A phenylalanine in a strand near the target's N terminus is the landmark of this site, with a leucine nearby and acidic loop residues on the flanks. The target is a Cupin 2 conserved barrel domain-containing protein from the Patescibacteria group, possibly a single domain of it, and the binder is a nanobody. All structures and outcomes here come from computation rather than experiment.

Target sequence: MEKLKFPWGELIIVSTTKELSVGMDIITPGSTPDEPGTYLKKGVAIYYVIDGKGLFQNKPIKRGDLIKIKAGQKMFLKNNSRKNLKILCVYLPPYDDANIGHKNQ

Starting nanobody: DVQLVESGGGLVNPGGSLRLSCAASGRTVSDLTMGWFRQAPGKEREFVVAIFRRGITADAVSLEGRFTISRDNAKNTVYLQINSLRPEDTAVYYCASLSPRSGGPSMRPENFAYWGQGTLVTVSS

This is the structural model for those sequences.
């Protein structure tokens, strides 16, 4: 599996098909993978918390939590804990930078 | 079309440092995801480091953070800083730009549409 190191941690690229993509974010303490105001332009995403705890849109999340993200919904993760936060990320349609928008507020 | 020209390769001693340059034309580098790859003799081209359009960087986990990408928008140029050089870093280093059709974040060579000719780095033993 392809692994990429970012300032916020690691991305493991698990699978990409015509229908969806699956990645795993390993988010280090204090880090955020995206800037505030990030959103999907089209489709949906599913975040599943594999391990650890943190915040999604400033609300607590923990292992076993599942978050469905609709188009236009802000999707801001923060690891405010002392351990790695591991999130399985599924995008339908597959992740595409052109499908990611940003807005301040 | 994007044209990419690498420079700065050469012979260096182990433990040394080197900065490679990739001059771009045809497109502004800040509008592209730019990456560095390398190919050692007899091996496949491997990902080293990339800079995304908004400035965040990613690198290959196996390279232990010894490789740093940066860009200078005024010169339309991307750089690769290589530190703590080892003999196994001997390779041809390529600058590349991600295909517009690739959504990212995969850094597999087949997702890159534009490539430079490469610059040889040789680390003496």
């Amino acid at each position: 599996m392809e692994k990429l190191k970012f300032p916020w941690g690691e991305l493991i690229i698990v699978s990409t098909t015509k229908e969806l993509s699956v990645g795993m974010d390993i988010i280090t303490p204090g880090s955020t993978p995206d800037e505030p105001g990030t959103y999907l332009k089209k489709g949906v995403a599913i975040y599943y918390v594999i391990d650890g705890k943190g915040l999604f849109q400033n609300k607590p999340i923990k292992r076993g939590d599942l978050i469905k993200i609709k188009a236009g919904q802000k999707m801001f993760l923060k690891n405010n804990s002392r351990k790695n936060l591991k999130i399985l990320c599924v995008y339908l349609p597959p992740y595409d930078d052109a499908n990611i928008g940003h807005k301040n507020q | 079309d994007v044209q990419l020209v690498e420079s700065g390769g050469g012979l260096v001693n182990p433990g040394g440092s080197l900065r490679l340059s990739c001059a771009a034309s045809g497109r502004t580098v800040s509008d592209l995801t730019m990456g560095w790859f390398r190919q050692a003799p007899g091996k496949e081209r491997e990902f080293v480091v990339a800079i995304f359009r908004r400035g965040i960087t990613a690198d290959a986990v196996s390279l232990e953070g010894r490789f740093t990408i940066s860009r200078d928008n005024a010169k339309n140029t991307v750089y690769l800083q290589i530190n703590s050089l080892r003999p196994e870093d001997t390779a041809v280093y390529y600058c590349a730009s991600l295909s517009p059709r690739s959504g990212g974040p995969s850094m597999r060579p087949e997702n890159f549409a534009y490539w430079g000719q490469g610059t040889l780095v040789t680390v003496s033993s």

Numbering is sequential along each chain, with no antibody scheme. Initially, the nanobody's CDR2 lies along target K5, F6 and P7, framework residues cover target K3 to K5, and CDR3 reaches target E2, Y95 and D97. Each mutant is made from the running best and compared with it.

## G104->D

Predicted affinity with G104->D falls far below that of the starting design. This CDR3 glycine only grazes target Y95, whereas the aspartate hydrogen-bonds to target T16. Binder S106 loses its hydrogen bond to target E2, and binder P105 trades target L11 for S21. The charged side chain seems to pull the loop out of position.

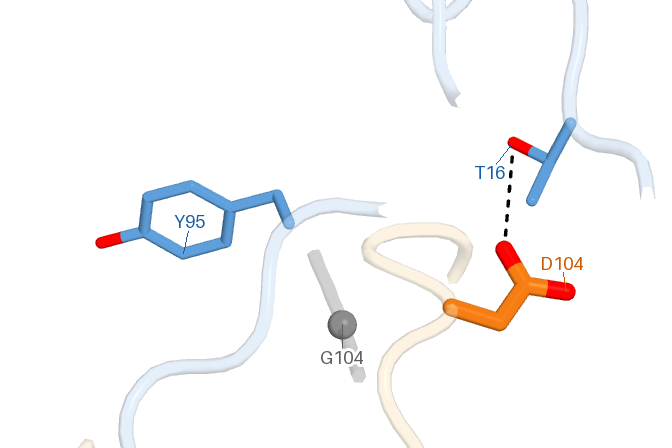
G104->D near target T16 and Y95, with the old binder laid onto the new pose, the old side chain gray, the new one orange and target residues blue. These views use one predicted model apiece and draw its polar contacts as dashes; the description keeps to bonds found in a majority of the models.

## R101->S

For R101->S, predicted binding improves, and this mutant becomes the running best. Neither residue at this CDR3 position holds a steady target contact, and the only change elsewhere is that binder R54 slips off target H102. The contacts do not explain the gain.

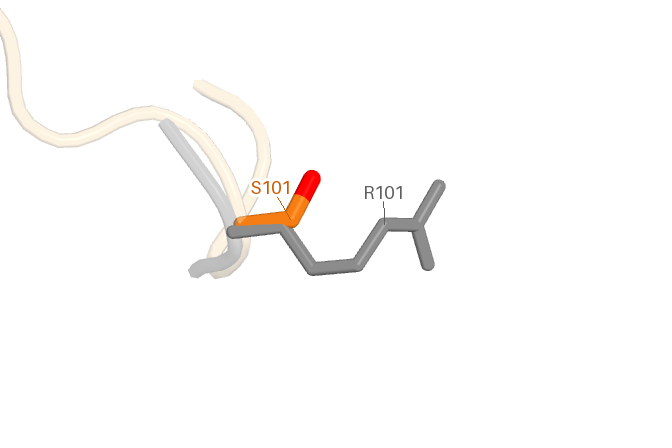
R101->S, with no target residue close enough to be drawn.

## R54->T

Upon R54->T, the complex is expected to form about as readily, so arginine stays. In CDR2 it only brushes target D97 and H102, and the shorter threonine makes no lasting contact. Binder V61 picks up target L4. At this stage the arginine appears to contribute little.

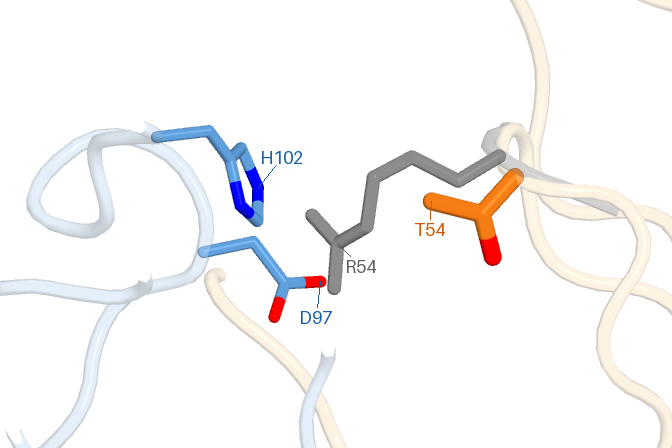
R54->T with target D97 and H102.

## F52->Y

With F52->Y in place, the modelled target is engaged about as well as before, and phenylalanine is kept. Both rings rest against target F6 from CDR2. The aromatic contact survives, and the added hydroxyl finds no hydrogen-bond partner on the target.

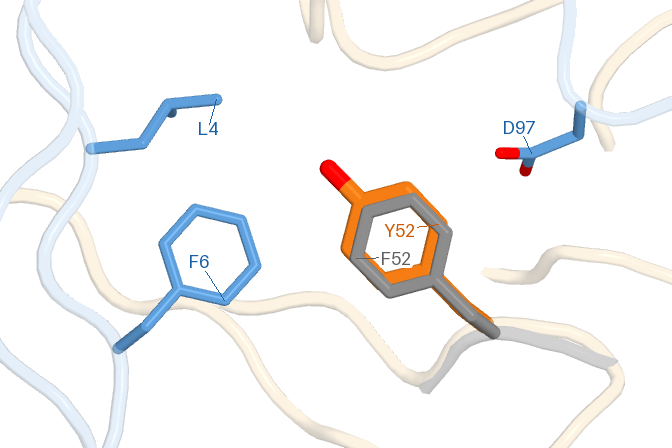
F52->Y with target L4, F6 and D97.

## A58->P

With A58->P, the nanobody is predicted to bind far less avidly. The CDR2 alanine nestles against target F6, but the proline mutant cannot be placed reliably. Proline restricts the backbone right beside binder D59, whose main chain pairs with target K5, so it may distort that pairing.

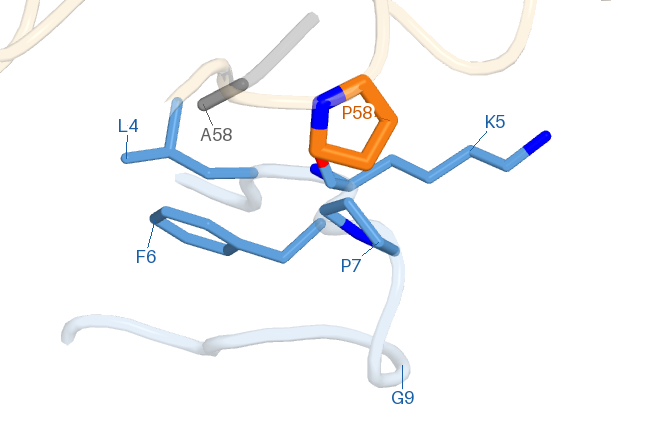
A58->P laid onto the earlier design's pose, with target L4, K5, F6, P7 and G9.

## P105->Y

Computed affinity declines with P105->Y. The CDR3 proline sits against target L11 and Y95. Tyrosine keeps both, reaches target F6 and hydrogen-bonds to Y95, while binder R54 gains a salt bridge with target D34. However, the loop's backbone bond from binder G103 to target D97 gives way to one from G104 to Y95. Proline's hold on the loop shape may be worth more than the added contacts.

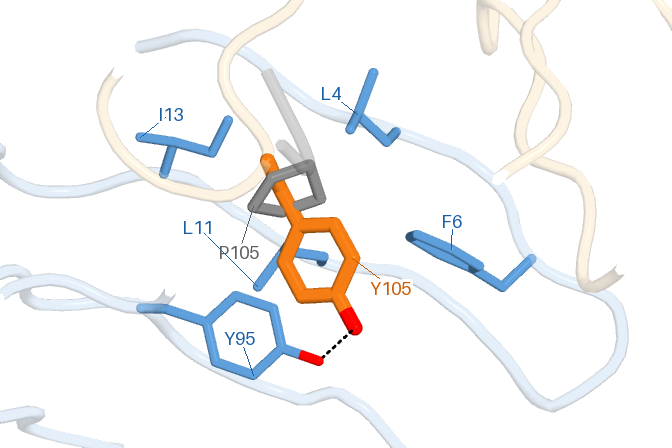
P105->Y with target L4, F6, L11, I13 and Y95.

## T57->Y

For T57->Y, predicted binding deteriorates sharply. The CDR2 threonine only skims target K5, F6 and P7, while tyrosine leans on P7. The contacts offer no clear reason for so large a loss, though a bulky ring may fit poorly in this stretch.

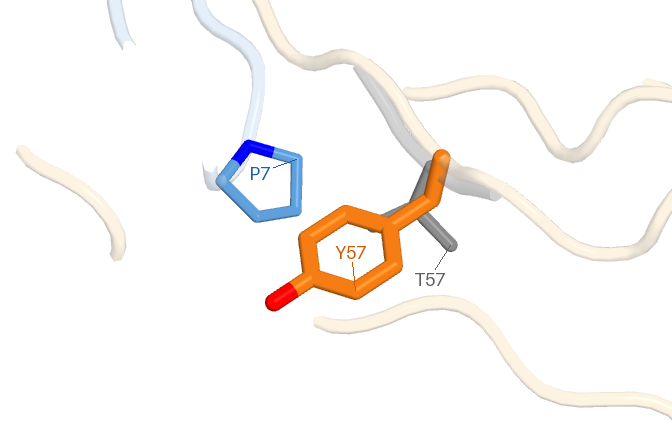
T57->Y beside target P7.

## F52->I

Upon F52->I, the modelled complex forms far less readily. The phenylalanine ring lies against target F6, and with isoleucine no dependable binding arrangement emerges. Since tyrosine is tolerated, the position probably needs a flat aromatic ring, which a branched aliphatic group cannot mimic.

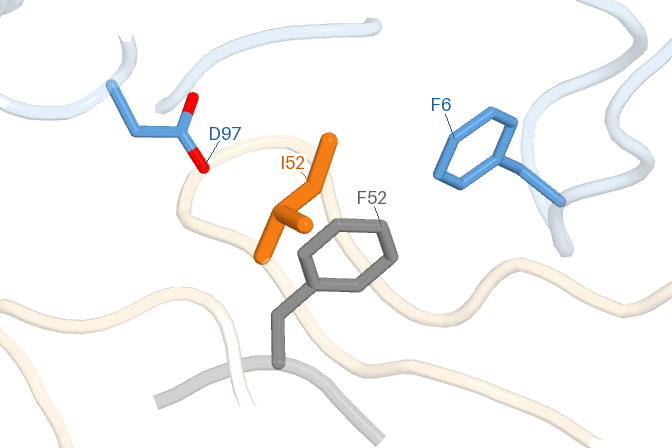
F52->I with target F6 and D97.

## M107->Y

With M107->Y in place, predicted engagement is much worse. Both CDR3 residues contact target L4 and make a backbone hydrogen bond to target E2. Around them, binder G103 loses target D97, P105 moves from target L11 to S21, D59 loses its packing against target K5, and R53 picks up target A98. Flexible methionine plausibly fits where a rigid ring displaces its neighbours.

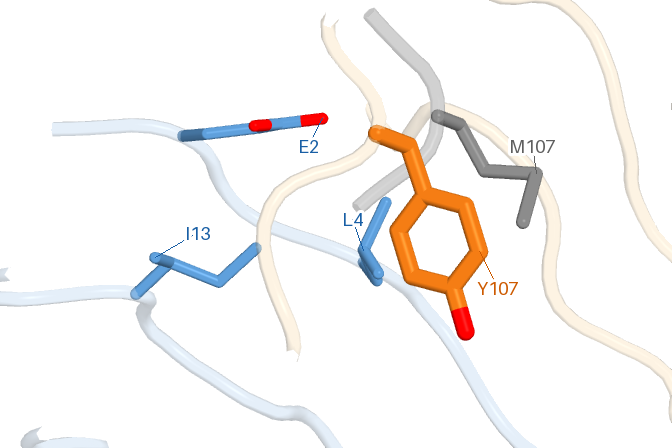
M107->Y with target E2, L4 and I13.

## G103->E

With G103->E, the nanobody is expected to bind less avidly. The CDR3 glycine makes a main-chain hydrogen bond with target D97. Glutamate loses it and only grazes target T16, T17, P94 and Y95, while binder G104 bonds to the Y95 backbone. The turn may need glycine's flexibility, and an acid is an unlikely match for target D96 and D97.

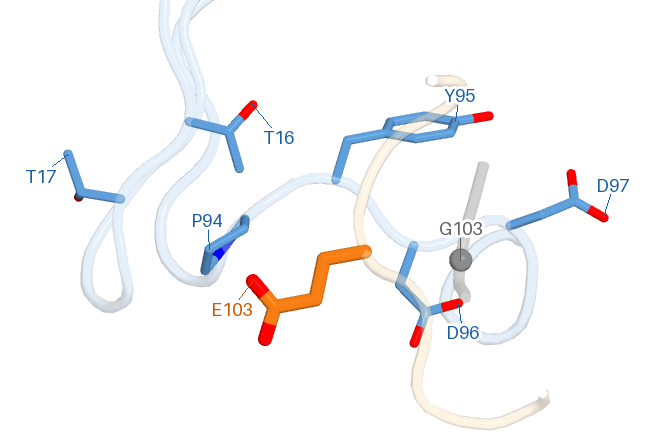
G103->E with target T16, T17, P94, Y95, D96 and D97.

## S106->M

Predicted affinity drops steeply with S106->M. This CDR3 serine hydrogen-bonds to target E2, which methionine's side chain cannot do, and the new residue settles against target I13 and T16. Binder G103 again loses target D97 as G104 pairs with target Y95. The greasy contact apparently does not pay for the lost bond and shifted loop.

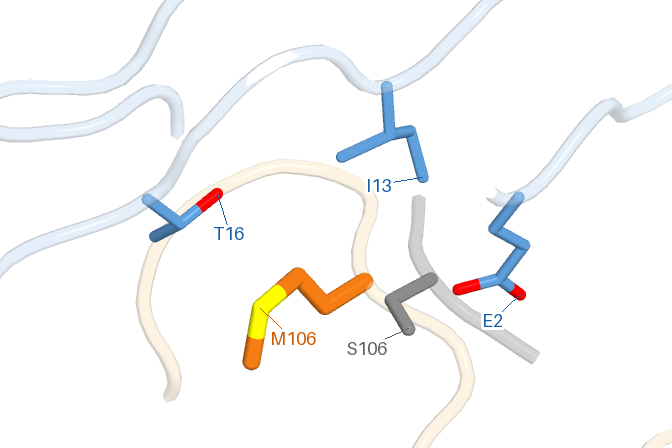
S106->M with target E2, I13 and T16.

## A58->V

For A58->V, computed binding deteriorates badly. Alanine fits against target F6, whereas the valine mutant yields no trustworthy pose. Valine is only modestly larger, which suggests there is very little spare room here.

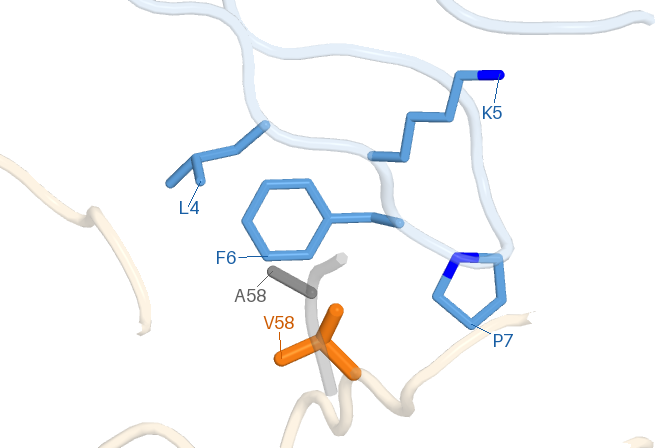
A58->V with target L4, K5, F6 and P7.

## D59->T

Upon D59->T, the complex is predicted to form more readily, and the replacement joins R101->S in the running best. Threonine keeps this CDR2 position's backbone hydrogen bond with target K5, although the aspartate's packing against K5 goes. Binder R54 now contacts and hydrogen-bonds to target H102, and binder V61 gains target L4. Threonine favors extended backbones, so it may suit this strand-like pairing better than aspartate.

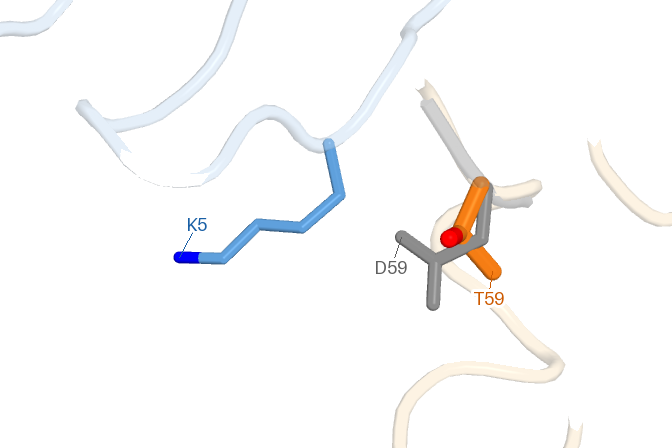
D59->T beside target K5.

## S106->N

With S106->N in place, the modelled target is engaged far less well. Asparagine gives up serine's bond to target E2, instead touching target I13 and hydrogen-bonding to T16. Binder R54 loses target H102 and G103 loses target D97. Binder F52 and R53 gain contact with D97, but R53 also nears the like-charged target K41. Polarity alone does not seem enough to stand in for serine.

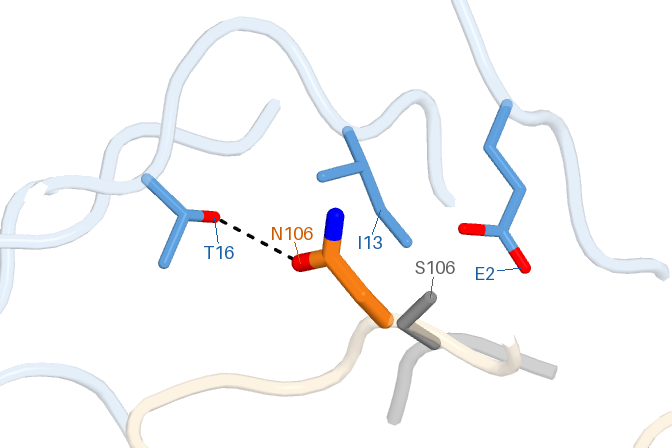
S106->N with target E2, I13 and T16.

## G104->S

With G104->S, the nanobody is expected to bind more avidly, and this becomes the running best. Like glycine, serine only brushes target Y95, though it also grazes D96. Binder R53 gains a salt bridge with target D96, and binder G103 a backbone hydrogen bond to it, while P105 loses target L11 and E64 loses target K5. A small neutral side chain may settle the loop beside this acidic patch, where aspartate would be repelled.

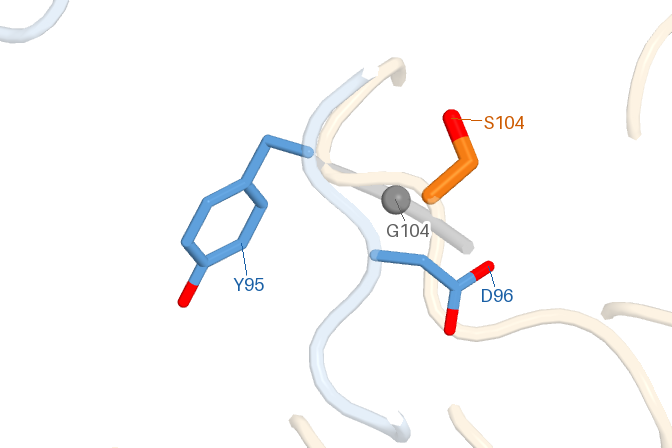
G104->S with target Y95 and D96.

## A58->Y

Computed affinity falls a long way with A58->Y. Alanine's contact with target F6 gives way to a complex that cannot be modelled with confidence. Together with proline and valine, this points to a tight space that suits little more than a methyl group.

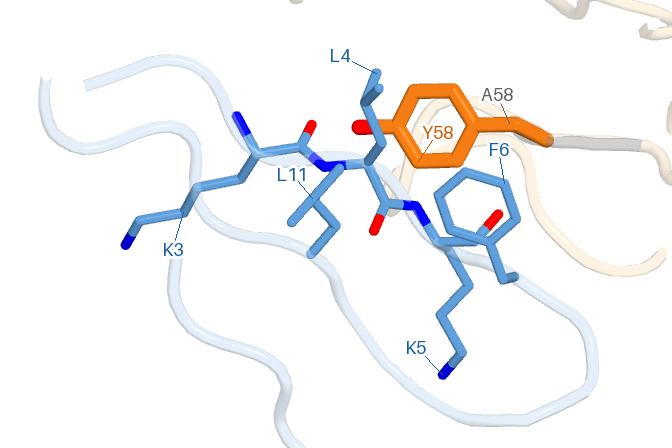
A58->Y laid onto the earlier design's pose, with target K3, L4, K5, F6 and L11.

## I56->P

For I56->P, predicted binding worsens. The CDR2 isoleucine spans target F6 and P7, and proline keeps only F6. Binder R53 and R54 gain contact with target D97, and R54 with target I100, but these apparently do not make up for the reduced hydrophobic cover or the constrained backbone.

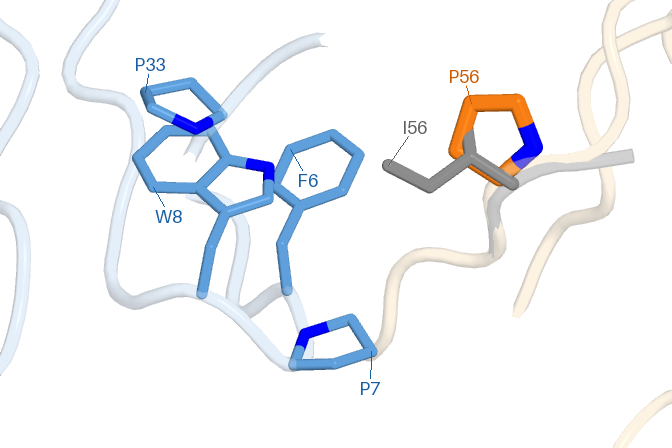
I56->P with target F6, P7, W8 and P33.

## S106->R

Upon S106->R, the modelled complex forms much less readily. Arginine turns serine's hydrogen bond with target E2 into a salt bridge, and binder E64 gains another with target K5. Yet binder R53 loses its salt bridges to target D96 and D97, and R54 its hydrogen bond to target H102. Since methionine and asparagine also fare badly, small size probably matters here as well as reaching E2.

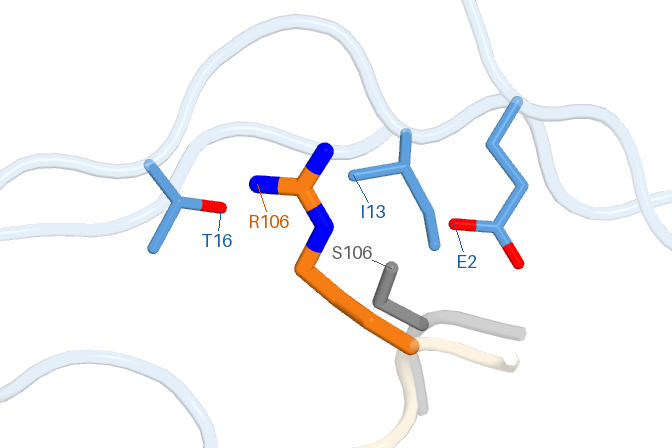
S106->R with target E2, I13 and T16.

## T59->E

With T59->E in place, predicted engagement is about the same, so threonine stays. The backbone bond to target K5 persists, and glutamate adds packing against that lysine. Because this acid is tolerated, threonine's advantage over aspartate is unlikely to come simply from removing a charge. Both threonine and glutamate may suit the backbone shape better.

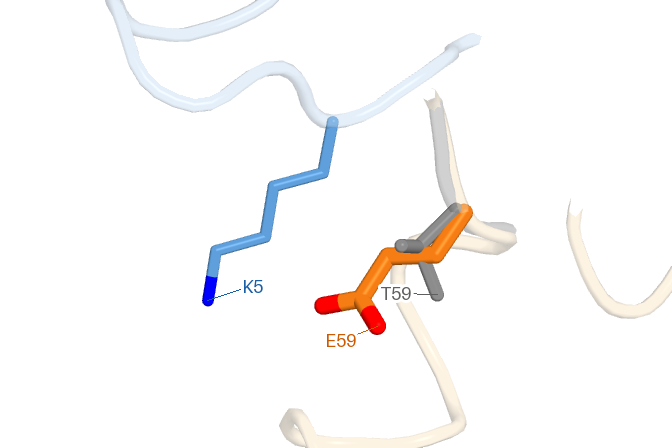
T59->E beside target K5.

## What the target asks of a binder

The best design carries R101->S, D59->T and G104->S. Its modelled interface is confident, and it is predicted to bind far better than the starting nanobody.

Final nanobody: DVQLVESGGGLVNPGGSLRLSCAASGRTVSDLTMGWFRQAPGKEREFVVAIFRRGITATAVSLEGRFTISRDNAKNTVYLQINSLRPEDTAVYYCASLSPSSGSPSMRPENFAYWGQGTLVTVSS

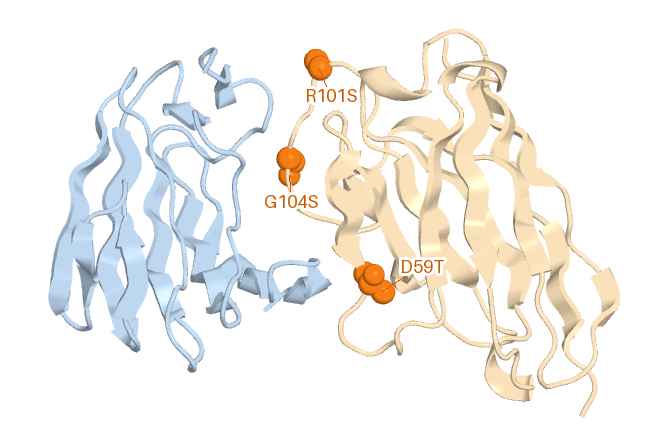
The whole final complex, with the target pale blue, the binder pale orange and the side chains that differ from the start as orange spheres.

The predictions favor a close hydrophobic fit around target F6: an aromatic ring at binder position 52, alanine at 58, and isoleucine at 56, which also covers target P7. Position 59 pairs its backbone with target K5 and does well with threonine or glutamate. Binder F47, V61 and the flexible M107 cover target L4.

In CDR3, they favor small residues that preserve the loop's shape: glycine at 103 for target D96 and D97, serine at 104, proline at 105 against target Y95, and serine at 106 for target E2. Serine is also preferred to arginine at 101, away from the contacts. In the final model, binder R53 forms salt bridges with target D96 and D97, and R108 with target E2, though neither is tested by replacement.

The computed results argue against enlarging A58 or S106, removing the ring at 52, putting acids at 103 or 104, proline at 56, and tyrosine at 57, 105 or 107. On this surface, a new contact is often a poor trade when it disturbs those already in place.